Scientist: A lysine juts from a helix beside an exposed strand at this site on the penicillin-binding protein activator LpoB, from Flavobacteriaceae.

The target is: MRKLILIAIFFSTACGGNKNATFDSAKVNYISNDRLESLTVSSSDFGVNNEEAIFMAKKLAFQNLFFRGIPNSPFNKPLLSINEQVEFKKHKDYLNSFYSSRMGAFITNTSASVSKIKGGQRRARVNMTINMLALQKDLEEYQVTNKFGL

The starting minibinder, 77 residues long, is: DLELVAPPIQIRVTDVDTGKTTPVTAELYYDPETGTFYLSYYIYENGELREMKTPFTYDKDEDEEDIEFQVEYKFIN

Predicted starting complex, target first:
């Protein structure tokens, strides 16, 4: 599964008649939350087919939760830290397993639209509801979130 | 009020717990006041038929061709 072309291009949004096209091209946006127990976001990303594009959009949402936080949401600070390389090296097995097989366990529903773009790639726009209570518990259980100061 | 946008379409509804995917006929609606699109369809949950209205993200200026819709749902109980 190859995403190299998308990574190699520094993408600045080209607006086609939309006043806030840069916000429309933002990769992960807050929609809502329910009692801090769940979080609904929209995410967009690309893939060589529908399944990959949707997977990449889901993965991007969790990458933002882990390493950036979701702006304008109650979860606006990273769950791990801003240093993704350090966290990945420290928790490589957890994060690899999380993205490859466990990520879906924390998503309660999605609605996705996938469209064809130039070159035969697909763009997915995915609304997803994430079980934040279960996610934070999982991070604690695997000792990925490291509260200091005992 | 919601506006019907297209004839009924087939979508795939996937149970997140089992991975079972079922084809479902859906209607596409648009709410001009919020700019939000919705899929309207029915699912069977706990012996009851439920009407679903599921919002999704769509850019009407950029998402013009070969649009396909998919829903993943965690069935309760």

How do they meet?

Colleague: The binder's fifth strand pairs with the target's strand around Thr110, Ala112 and Val114. Binder Glu72 forms a salt bridge with that lysine, target Lys58, while acidic binder loop residues face target Arg123 and Arg125. All structures and binding effects here are computed by a model, not measured.

Scientist: Call the best design so far the parent. What do the binder substitutions V16L and K74R do?

Colleague: The modelled interface improves, and this variant becomes the parent. In the binder's loops, the longer Leu16 rests against target Thr108, which valine only grazed. Arg74 keeps lysine's contacts with Thr108 and adds hydrogen bonds to the target backbone at Gly104 and Ile107, a job suited to its guanidinium group. The pose shifts, and either substitution could be responsible for the gain.

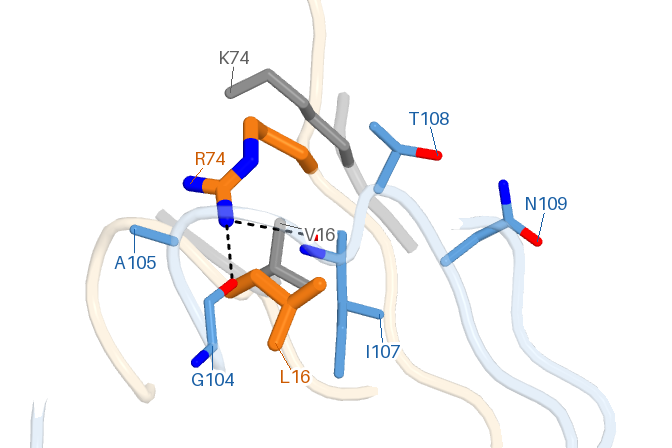
K74R and V16L near target Gly104, Ile107 and Thr108, with old side chains gray, new ones orange and target residues blue. In every panel, a dashed line is a polar contact in that particular model; only those that persist from model to model count as bonds in the text.

Scientist: What about L28E, E64K, V71P and R74K?

Colleague: The predicted effect is strongly negative, with no reliable placement of the binder. Its Val71 lay against target Ser111, and proline, lacking a backbone NH, may distort that pairing strand. Arginine's hydrogen bonds at 74 are also at risk.

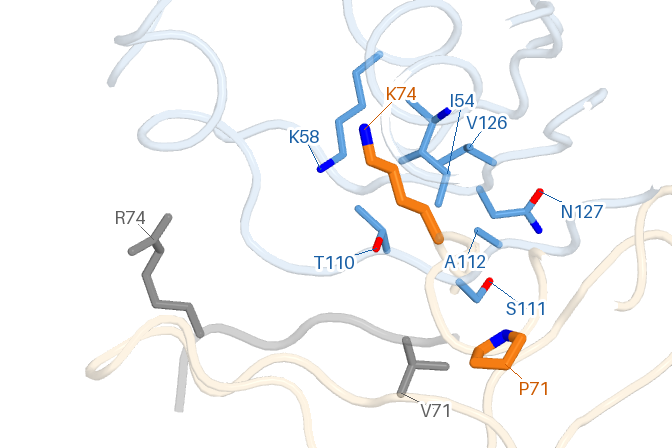
R74K and V71P overlaid on the parent's pose, with target Thr110, Ser111 and Ala112.

Scientist: And F69W, E72W and Y73H?

Colleague: They are predicted to weaken binding greatly, leaving the pose uncertain. All lie in the pairing strand, where the parent's side chains met target Ser113, Lys58 and Asn109, respectively. Tryptophan at 72 cannot form the salt bridge, which may contribute.

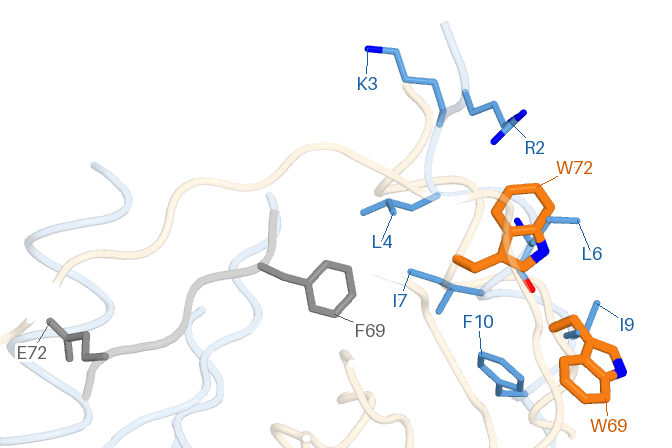
E72W and F69W overlaid on the parent's pose, with target Leu4, Leu6, Ile7 and Phe10.

Scientist: How does a variant with F56W, E62D, E65K and E72D fare?

Colleague: The modelled interface deteriorates sharply, and no dependable pose emerges. Binder Glu62 and Glu72 reached the target's arginines and Lys58. Aspartate keeps their charge with less reach, but the added bulk at 56 or charge reversal at 65 could matter too.

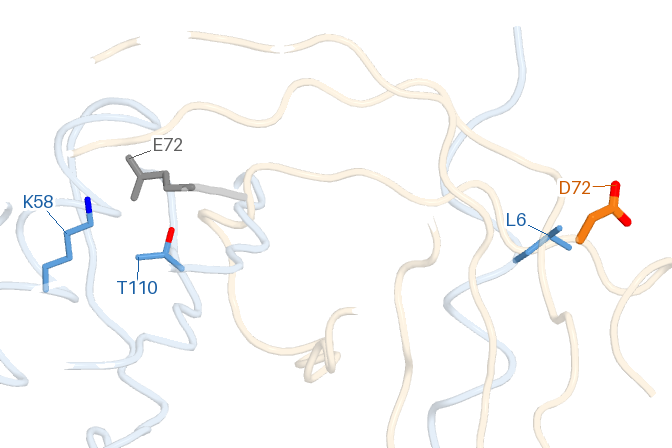
E72D overlaid on the parent's pose, with target Lys58 and Thr110.

Scientist: What follows from R12Q, T57H and D66A?

Colleague: The predicted effect is negative, and the placement is unreliable. Binder Thr57, in a loop, lay against target Arg125 and hydrogen-bonded to Ser113 and Asn127. A histidine ring may fit poorly there. The other replaced residues had little target contact.

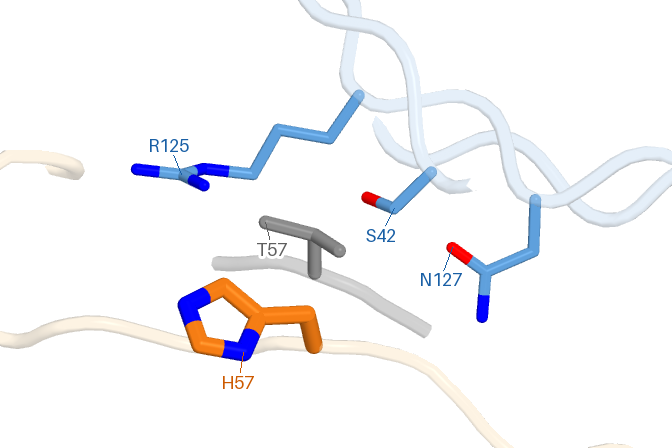
T57H beside target Ser42, Arg125 and Asn127.

Scientist: Suppose we take Y58L, E65D, E68T and E72N.

Colleague: That is predicted to weaken binding severely, without a trustworthy pose. In the parent's strand, Glu68 hydrogen-bonded to target Asn50 and Glu72 paired with target Lys58. Both replacements are shorter and neutral, so they may not sustain those links to the helix.

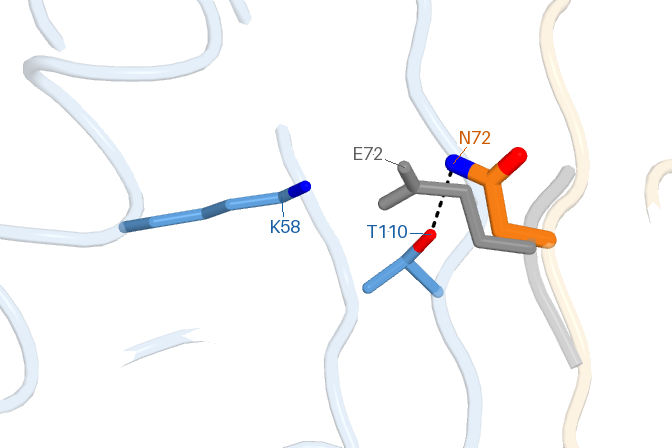
E72N beside target Lys58 and Thr110.

Scientist: What happens with Y58E, K60N, E62R and R74E?

Colleague: The modelled interface deteriorates badly, and the binder has no convincing position. Its Arg62 would bring positive charge toward target Arg123 and Arg125, while Glu74 cannot donate the hydrogen bonds arginine gave the target backbone. Either reversal could hurt.

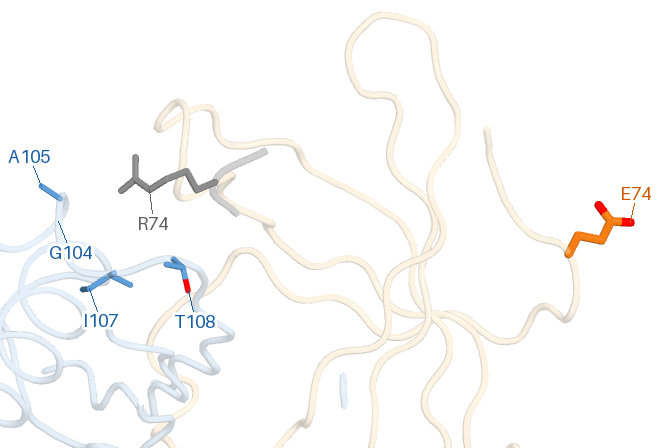
R74E overlaid on the parent's pose, with target Gly104, Ile107 and Thr108.

Scientist: How about R12K, F56V and Y73I?

Colleague: These are predicted to strengthen binding greatly, and they carry forward into a new parent. Binder Val56 nestles against target Ser111 and Ala112, whereas phenylalanine only skimmed the surface. A compact side chain may suit those small residues. Yet the pose shifts, binder Ile73 touches target Asn109 less than tyrosine did, and binder Lys12 has no lasting contact, so the credit cannot be assigned.

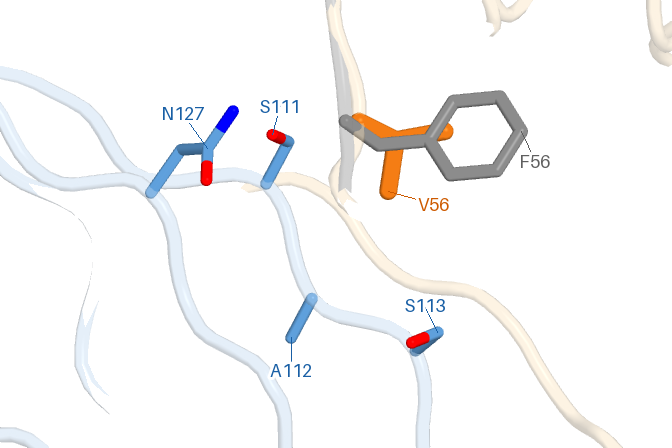
F56V near target Ser111, Ala112, Ser113 and Asn127.

Scientist: What do Y58S, D61Q and E68A do?

Colleague: Their predicted effect is heavily negative. Binder Ala68 keeps its backbone pairing with target Val114 but cannot hydrogen-bond to target Asn50. Binder Val56 also loses its packing, suggesting that strand pairing needs support from side chains.

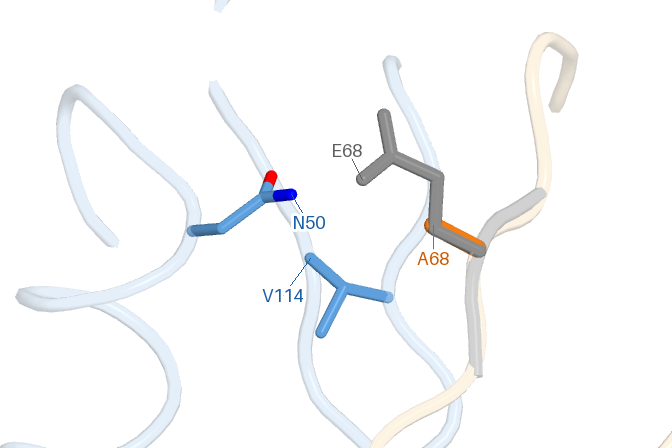
E68A beside target Asn50 and Val114.

Scientist: And D59W, E64R and D66T?

Colleague: The modelled interface deteriorates greatly. Binder Glu64 had salt bridges to target Arg123 and Arg125, whereas Arg64 puts like charge near Arg123, probably causing repulsion. Binder Trp59 lies against both arginines, but the pose shifts and the binder loses Val56's packing and Glu65's backbone bond to target Lys116.

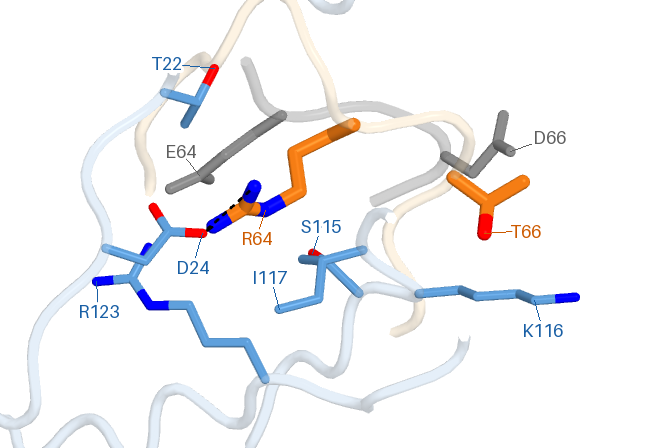
E64R and D66T near target Ser115, Lys116 and Arg123, with the old binder overlaid on the new pose.

Scientist: Where do D59L, D63L and E72M lead?

Colleague: To a strongly negative predicted effect, with no settled pose. The binder sheds acidic groups facing a basic surface. Methionine at 72 has roughly glutamate's reach, but no charge to offer target Lys58.

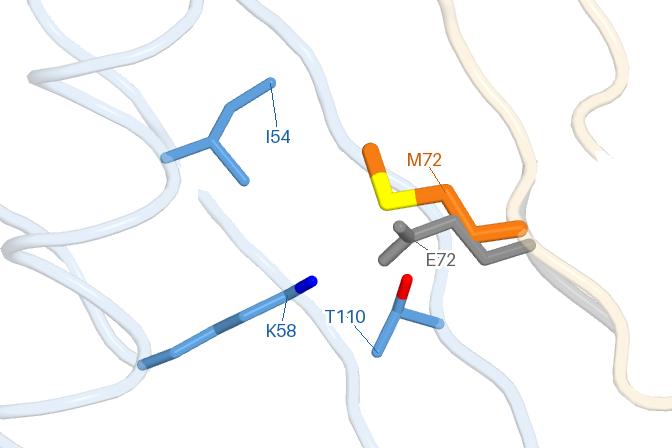
E72M beside target Ile54, Lys58 and Thr110.

Scientist: What about K12H and V71Q?

Colleague: They are predicted to weaken binding considerably. Binder Gln71 gains a hydrogen bond to target Ser111, but binder Val56 comes away from Ser111 and Ala112, and His12 stays clear of the target. Valine's preference for strands may be worth more than the added bond.

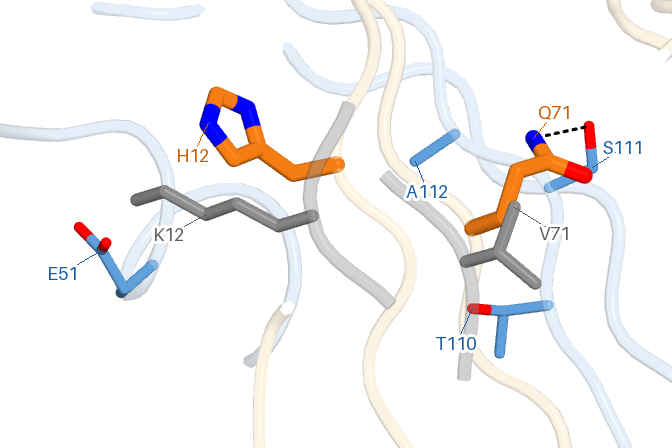
V71Q and K12H, shown with target Thr110, Ser111 and Ala112.

Scientist: How do Y58F, I67Q and E72D compare with the parent?

Colleague: The modelled interface deteriorates markedly, although binder Asp72 keeps the Lys58 salt bridge and Gln67 hydrogen-bonds to target Ser113. Elsewhere, binder Val56, Thr57 and Arg74 lose contacts with target Ala112, Ser113 and Thr108, respectively. Perhaps the shorter acid holds its bridge at its neighbors' expense, but the cause is not isolated.

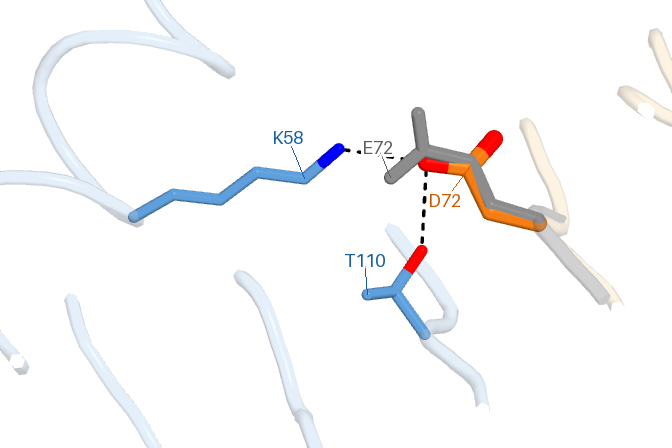
E72D beside target Lys58 and Thr110, with the old binder overlaid on the new pose.

Scientist: And P55D, T57N, E64L and E65D?

Colleague: Predicted binding is essentially unchanged, so the parent stays. Binder Asp55 keeps the backbone hydrogen bond to target Ser111, and the small, polar Asn57 reproduces threonine's contacts. Leu64 gives up its salt bridges, but binder Glu62 picks up target Arg125, and Asp66 takes over the backbone pairing with target Lys116. The loop seems able to swap roles.

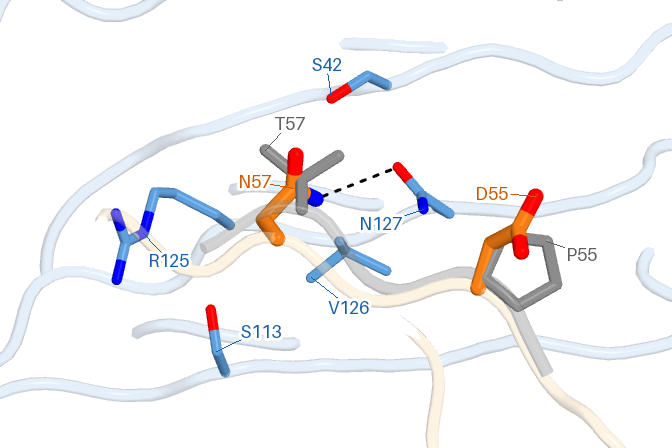
T57N and P55D near target Ser113, Arg125 and Asn127.

Scientist: What does P55D do with E68D?

Colleague: The predicted effect is severely negative, and the pose is doubtful. P55D was tolerated in the previous combination, so suspicion falls on binder Asp68, which may be too short to reach target Asn50.

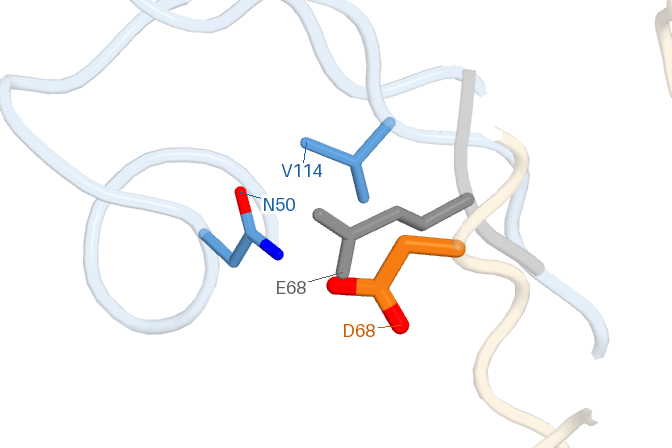
E68D overlaid on the parent's pose, with target Asn50 and Val114.

Scientist: Consider D59S, E64R, I67Y and E72I.

Colleague: The modelled interface deteriorates steeply, with no credible pose. Binder Arg64 again brings positive charge toward the target's arginines, and Ile72 cannot bridge to target Lys58. Both are plausible causes.

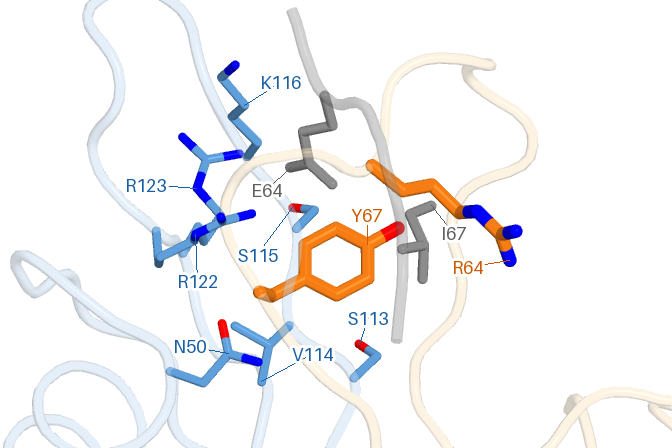
E64R and I67Y overlaid on the parent's pose, with target Ser113, Ser115 and Arg123.

Scientist: What comes of T57V, D59Y, E72Y and I73Q?

Colleague: They are predicted to weaken binding substantially. Binder Tyr72 lies against target Ile54 and Thr110 but forfeits the salt bridge, and binder Val57 lacks the hydroxyl to bond with target Asn127. The pose shifts, and binder Arg74 loses its bonds to Gly104 and Ile107. New packing, including that of binder Tyr59, apparently fails to compensate.

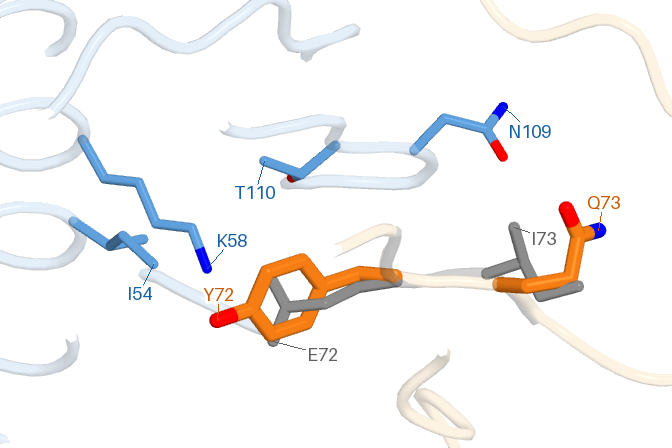
E72Y and I73Q near target Ile54, Lys58 and Thr110, with the old binder overlaid on the new pose.

Scientist: How about E64L, I67V, Q70I and I76P?

Colleague: The predicted effect is positive, making this variant the parent. Binder Ile70 keeps glutamine's backbone pairing with target Ala112 and offers a fully nonpolar side chain to target Ile54, plausibly a better match. Binder Val67 settles against target Ser113. Leu64 and Pro76 have no lasting contact, while binder Glu62 engages target Ser115 and Arg125. No single substitution can claim the gain.

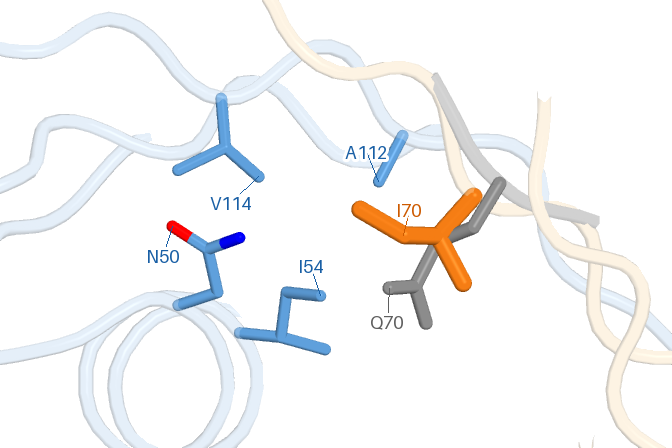
Q70I beside target Asn50, Ile54, Ala112 and Val114.

Scientist: And T54I, Y58F, E68Y and R74K?

Colleague: The modelled interface deteriorates. Binder Tyr68 rests on target Asn50 and Val114 but loses the hydrogen bond to Asn50, and Lys74 drops arginine's bonds to the target backbone. Salt bridges to target Arg125 disappear too, so several losses may add up.

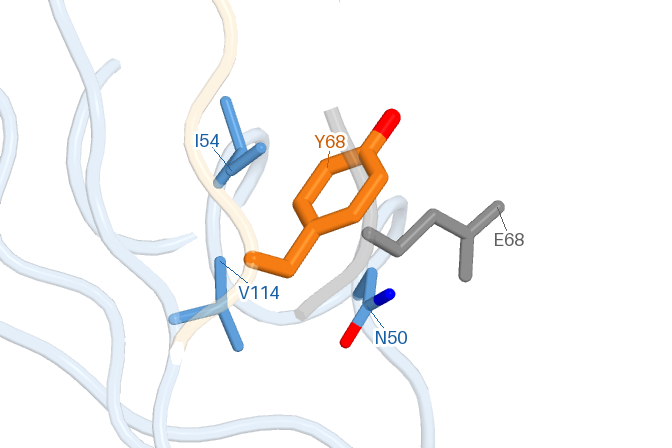
E68Y beside target Asn50, Ile54 and Val114.

Scientist: Which design comes out best overall?

Colleague: The one carrying R12K, V16L, F56V, E64L, I67V, Q70I, Y73I, K74R and I76P. Its interface is confidently modelled, and its predicted binding is far better than the starting design's.

Its sequence is: DLELVAPPIQIKVTDLDTGKTTPVTAELYYDPETGTFYLSYYIYENGELREMKTPVTYDKDEDLEDVEFIVEIRFPN

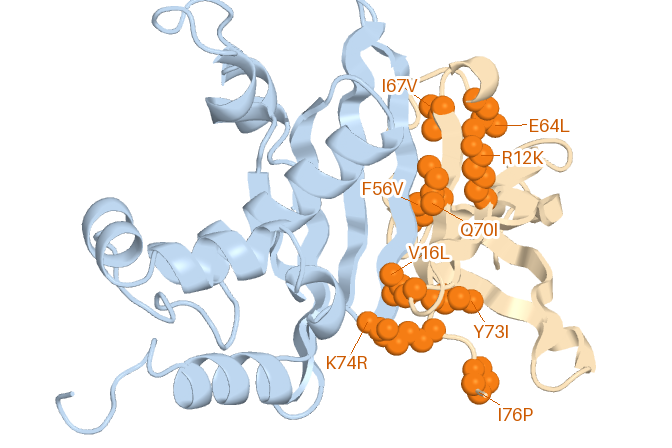
The final complex, with the target pale blue, the binder pale orange and side chains that differ from the start as orange spheres.

Scientist: So what does this target want from a binder?

Colleague: The predictions favor a strand paired with target Thr110, Ala112 and Val114, with binder Glu68 and Glu72 reaching to target Asn50 and Lys58. Every variant replacing either glutamate fares worse, though always alongside other substitutions. They also favor compact nonpolar side chains at binder positions 56, 67, 70 and 71, with Phe69 against target Ser113. In the binder's loops, they favor a small polar residue at 57, acids at 59 and 62 facing target Arg125, and arginine at 74 bonding to the target backbone. They argue against proline within the pairing strand, positive charge near the target's arginines, and shortening either strand glutamate or trading it for bulk.